# Designing a minibinder for small, acid-soluble spore protein I

The binder covers a mostly helical surface of small, acid-soluble spore protein I from Bacillus anthracis, where nonpolar side chains lie between an acidic patch and a lysine. The 78-residue design meets it mainly through its first helix.

Target sequence: MSFNLRGAVLANVSGNTQDQLQETIVDAIQSGEEKMLPGLGVLFEVIWKNADENEKHEMLETLEQGLKK

Starting binder: SNPEERLRRLLLLALIQDIFILEQLYEIDDSEEIRRAIDELKEATEKAAENIDNERLAELVAEYGEKIDEIIRRIEAQ

Predicted starting complex, target first:
Amino acid sequence: MSFNLRGAVLANVSGNTQDQLQETIVDAIQSGEEKMLPGLGVLFEVIWKNADENEKHEMLETLEQGLKK
Amino acid sequence: SNPEERLRRLLLLALIQDIFILEQLYEIDDSEEIRRAIDELKEATEKAAENIDNERLAELVAEYGEKIDEIIRRIEAQ
């Protein structure tokens, strides 16, 4: 049976406040370790699935602009 | 936020991703070495997490980071 990455990542941050989620995201990004990217991907998946159309649009605008820099 | 809890979350995140990486490596090279590493890391991580033992979690992060790098170099040499 394959390892459940989504489940494990979500359990690790379960019940976290917005400030704690920010800490986790920033710490993972600042680590510079590519192996931290799958976990960030799981978090982004949650954000995307729970966002409405306006929120998705704003996220895509930010991403698009970031890719041009 | 509580520095010990913040460190614990980061260490656990790193170990969760190490387990995932080892599982992906096992799909490429189904050696007993990799299977053993997966099983041992899962058990050690669960035990250290239950005991709230950040020192042990950090030791596991360092140890398995090196082990994963070694395995990758070996697979790439094939």

All binding outcomes here are computed from predicted structures, and nothing is measured. Each mutant is made from and compared with the baseline, the best design so far. Residues belong to the binder unless marked as the target's.

## Polar contacts along the first helix

What does R9H do to an arginine that forms a salt bridge with target E23, hydrogen-bonds to target N12 and T24, and touches target Q20?

Predicted binding is reduced. No reliable pose emerges, probably because histidine is too short and too seldom charged to keep the salt bridge.

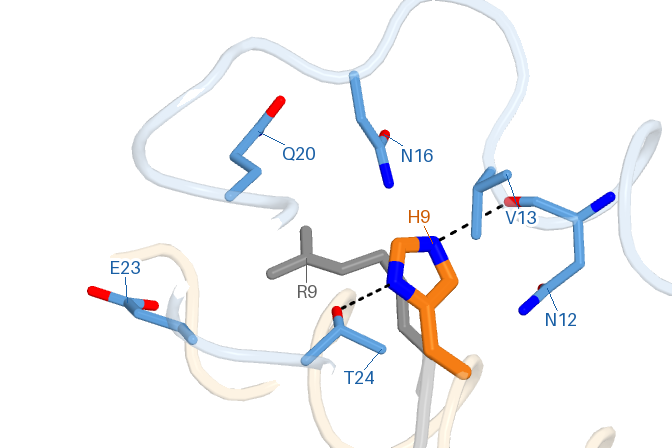
R9H is shown with the old side chain gray, the new one orange, and target N12, Q20, E23 and T24 blue. Only one of the repeated predictions is pictured each time, with dashes for its possible hydrogen bonds; the discussion ignores those that don't recur across predictions.

Q17 lies against target K35 and M36 and hydrogen-bonds to the backbone of target G39. How does Q17D fare?

It reduces predicted binding and leaves the binder's placement uncertain. Aspartate lacks the amide that may donate that hydrogen bond.

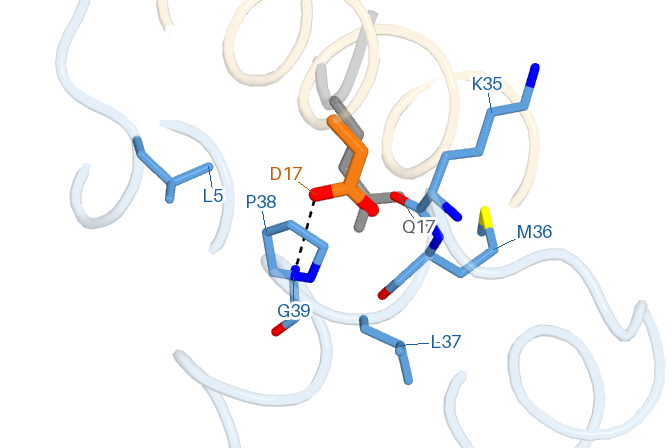
Q17D appears beside target K35, M36, P38 and G39.

## Around the target's N-terminus and nonpolar center

E23 rests on target F3, E27 grazes target S2, and G65, in the third helix, has no stable contact. What follows from E23L/E27L/G65Y?

Predicted binding is reduced. The complex is poorly defined, and no single change can be blamed.

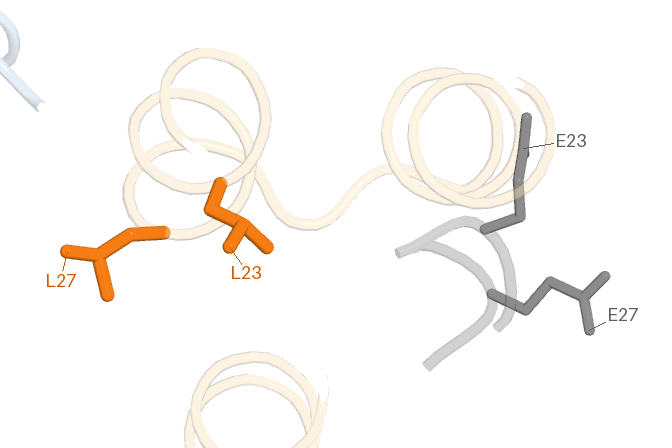
E23L/E27L is shown with the old binder overlaid on the new pose and no target residue within drawing range.

What about E27H alone, at that glancing contact with target S2?

This also reduces predicted binding, so the starting design remains the baseline. No dependable pose is found, which so faint a contact does not explain.

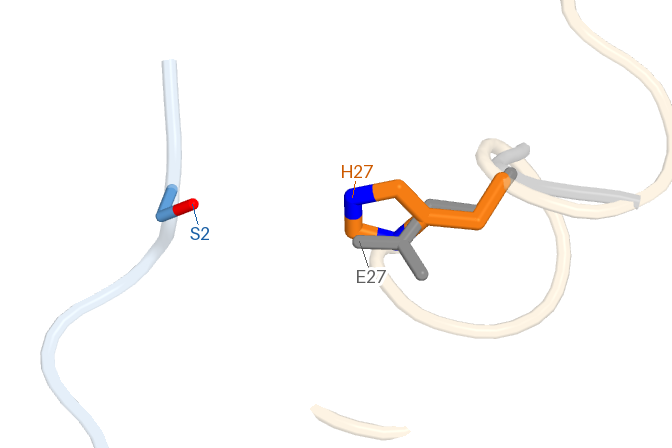
E27H is drawn with target S2.

L13 touches target V9 and M36, while target F3 meets E23 and, faintly, K42 of the second helix. What is the effect of L13F/E23R/K42E?

Predicted binding is improved, and this mutant becomes the baseline. F13 spreads across target T24, A28, M36, G39 and L40, while R23 and E42 keep their predecessors' contacts. Nearby, A14 reaches target M36 and R6 gains a salt bridge to target E23, though R9 loses its hydrogen bonds to target N12 and T24. The ring plausibly fills the center better, but this mutant alone cannot separate the three changes.

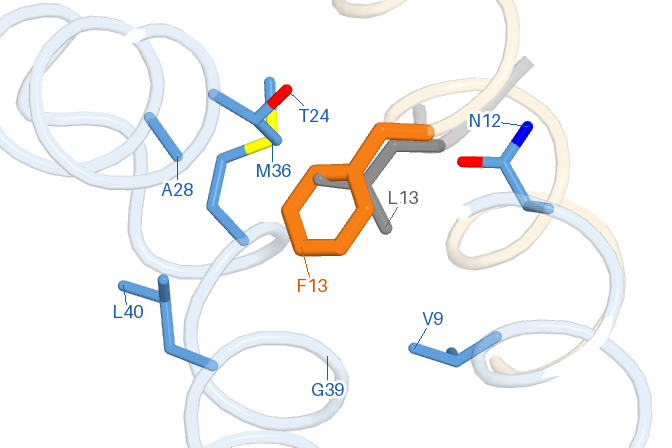
L13F sits among target V9, T24, A28, M36, G39 and L40.

## The acidic patch and its surroundings

R6 pairs with target E23 and D27, L10 touches target D27 and A28, and V61 in the third helix brushes target K35. How does R6Y/L10N/V61Q compare?

Predicted binding is greatly reduced, with no settled pose. Losing a positive charge beside the acids, nonpolar bulk at position 10, or both could be responsible.

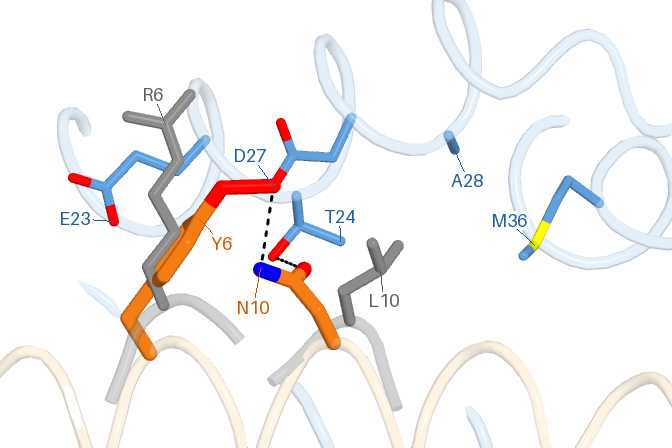
R6Y/L10N is shown near target E23, D27 and A28.

What happens with R9T/L10N/I21W, given that R9 meets target Q20 and E23, L10 meets target D27 and A28, and I21 leans on target K35?

The mutant sharply reduces predicted binding and cannot be placed reliably. Again an arginine's salt bridge is removed alongside L10N, though the bulky tryptophan may also contribute.

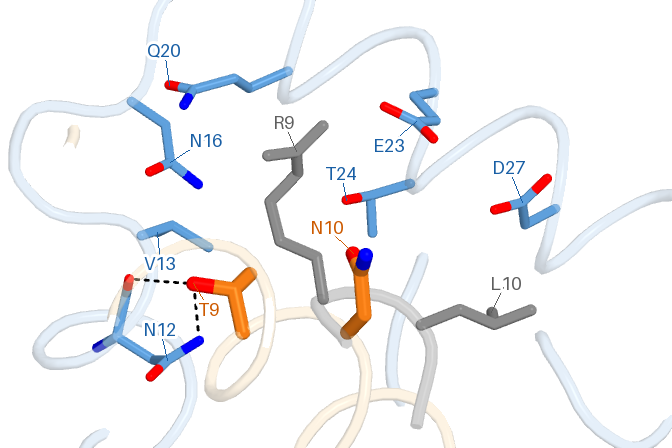
R9T/L10N appears with target Q20, E23, T24 and D27.

I16 sits against target A8 and N12. What does I16W bring?

Predicted binding is reduced, so I16 stays. Tryptophan keeps those neighbors and adds target F3. Meanwhile, target K35 trades its salt bridge with D18 for one with D69 and gains a backbone hydrogen bond with G65. The large ring may shift the binder, but the contacts do not clearly explain the loss.

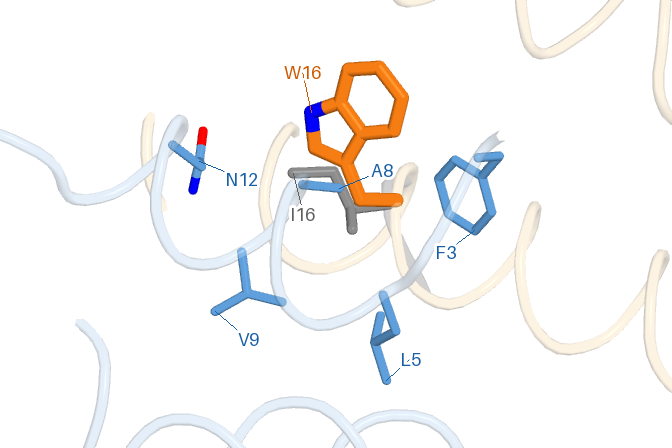
I16W is drawn beside target F3, A8 and N12.

## The nonpolar center and its flanks

R6 and R9 form salt bridges with the acidic patch, and F13 covers the center around target M36. Where does R6Q/R9S/F13Y lead?

It leads to greatly reduced predicted binding and an uncertain pose. Both charges disappear, and tyrosine's hydroxyl may be costly to bury, but these effects cannot be told apart.

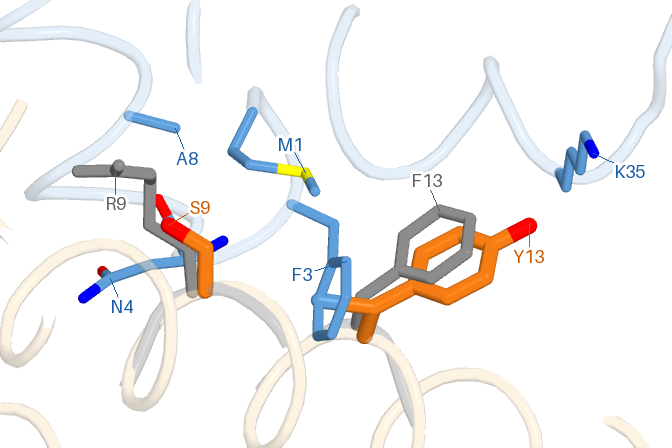
F13Y/R9S is shown with target M1, F3, N4, A8 and K35, the old binder overlaid on the new pose.

F13 contacts target T24, A28, M36, G39 and L40. What if F13L restores the original leucine?

Predicted binding is strongly reduced, and no trustworthy pose remains. This isolates position 13 and suggests that the ring's broader coverage matters. Leucine does support a defined pose in the starting design, so its effect appears to depend on whether R23 and E42 are present.

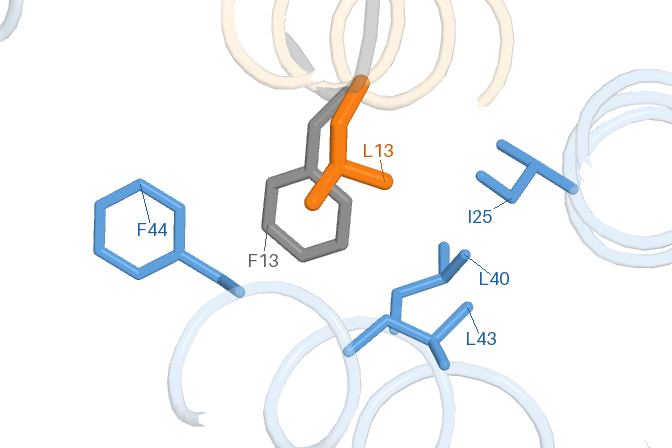
F13L is shown with target I25, L40, L43 and F44, the old binder overlaid on the new pose.

How does R9Y fare, replacing the arginine that touches target Q20 and pairs with target E23?

Predicted binding is reduced by a wide margin, with the docking unresolved. As with histidine, a ring probably cannot replace a long, flexible, positively charged side chain.

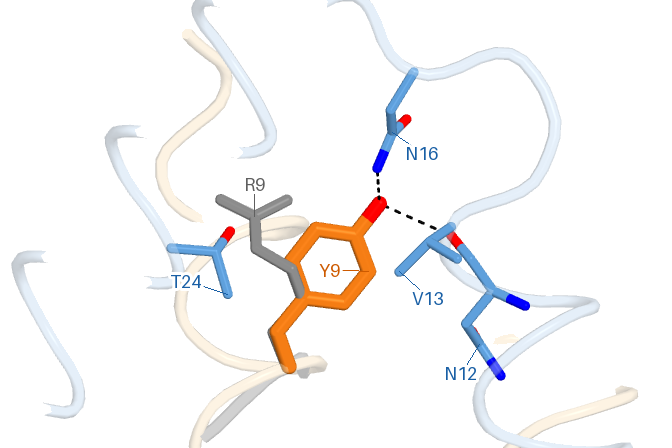
R9Y is shown with target N12, V13, N16 and T24, the old binder overlaid on the new pose.

F13 occupies the center, D18 pairs with target K35, and F20 lies on target F3, L5 and P38. What comes of F13N/D18W/F20Y?

Predicted binding is heavily reduced, and the binder finds no clear position. A small polar residue at position 13 is a plausible cause, given F13L, although the other changes may share the blame.

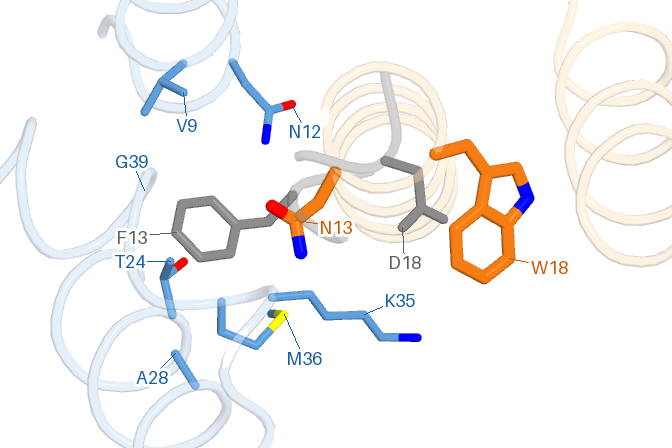
F13N/D18W appears with target T24, A28, K35, M36 and G39.

R6 pairs with target E23 and D27, L12 skims target N12, and R23 rests on target F3. What does R6Y/L12Y/R23I do?

It greatly reduces predicted binding, leaving no convincing pose. Every mutant lacking R6 fares badly, which suggests that its charge matters, but none changes R6 alone.

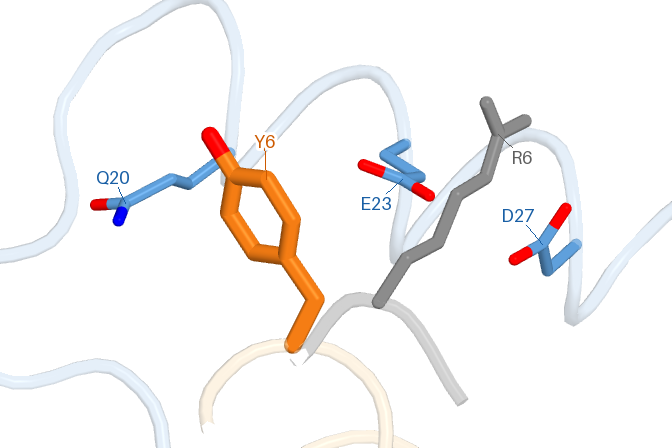
R6Y is drawn with target Q20, E23 and D27.

## Around target M36 and K35

L10 lies against target D27 and A28. What is the result of L10F?

Predicted binding is improved, and F10 joins the baseline. The ring keeps both neighbors and extends to target S31 and M36. This added coverage seems to outweigh the loss of R6's salt bridge to target E23 and of some packing, by F13 against target L40 and by Q17 against target G39.

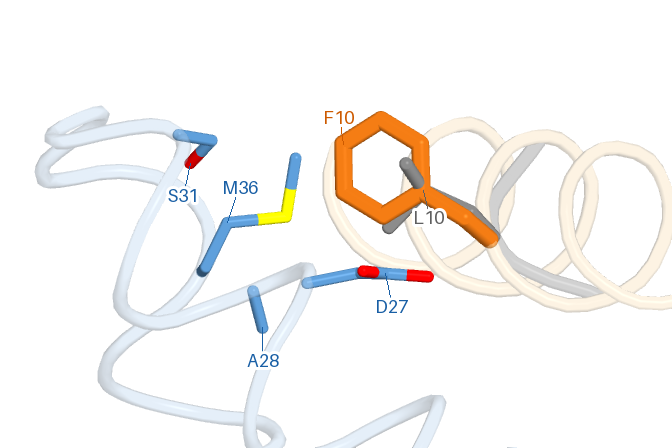
L10F sits beside target D27, A28, S31 and M36.

Q17 contacts target K35, M36 and G39, D18 pairs with target K35, and loop residues N2 and A49 have no lasting contacts. How does N2S/Q17N/D18Y/A49L compare?

Predicted binding is greatly improved, and all four changes are kept. N17 preserves the hydrogen bond to the backbone of target G39, consistent with a need for an amide. Y18 lies along target K35 and M36 and hydrogen-bonds to target E33. In the third helix, I68 now touches target K35 and D69 takes over its salt bridge, while F13 regains target L40. S2 and L49 make no stable contacts. Fuller enclosure of target K35 may explain the gain, but no change is tested separately.

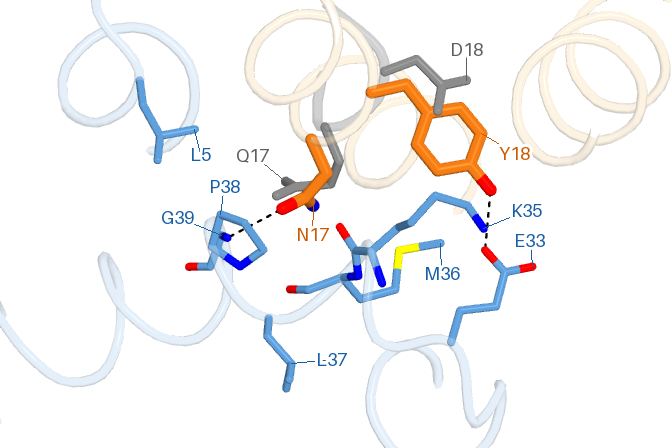
Q17N/D18Y is shown with target E33, K35, M36 and G39.

## The whole interface

The best design carries N2S/L10F/L13F/Q17N/D18Y/E23R/K42E/A49L. Its interface is modelled with confidence, and predicted binding is greatly improved over the start.

Its sequence: SSPEERLRRFLLFALINYIFILRQLYEIDDSEEIRRAIDELEEATEKALENIDNERLAELVAEYGEKIDEIIRRIEAQ

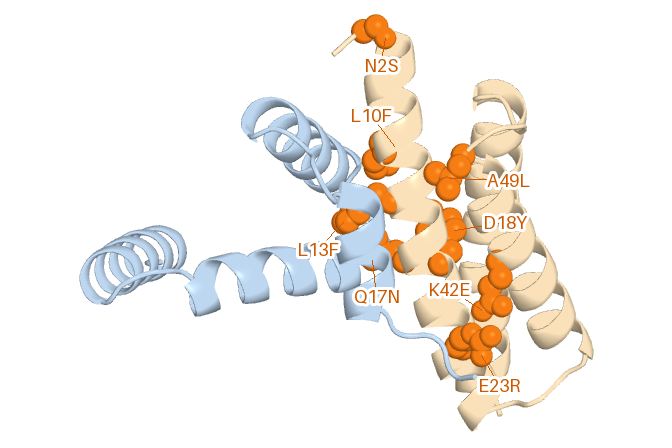
The whole complex shows the target in pale blue, the binder in pale orange, and side chains that differ from the start as orange spheres.

The predictions favor a helix with phenylalanines at positions 10 and 13, covering the surface around target A28 and M36, and arginine at position 9, facing target E23. Single changes support each of these choices. Arginine at position 6, facing target D27, also appears favored, though only combined changes test it.

Farther along, the favored design offers an amide at position 17 to the backbone of target G39 and surrounds target K35 with Y18, I21, I68 and D69. I16 fits against target A8 and N12, while I19, F20 and R23 cover target F3.

The predictions argue against removing the arginines at the acidic patch, shrinking position 13, or placing aspartate at 17, tryptophan at 16 or histidine at 27. More polar residues at positions 10 and 13 also look unfavorable, although they appear only alongside other changes.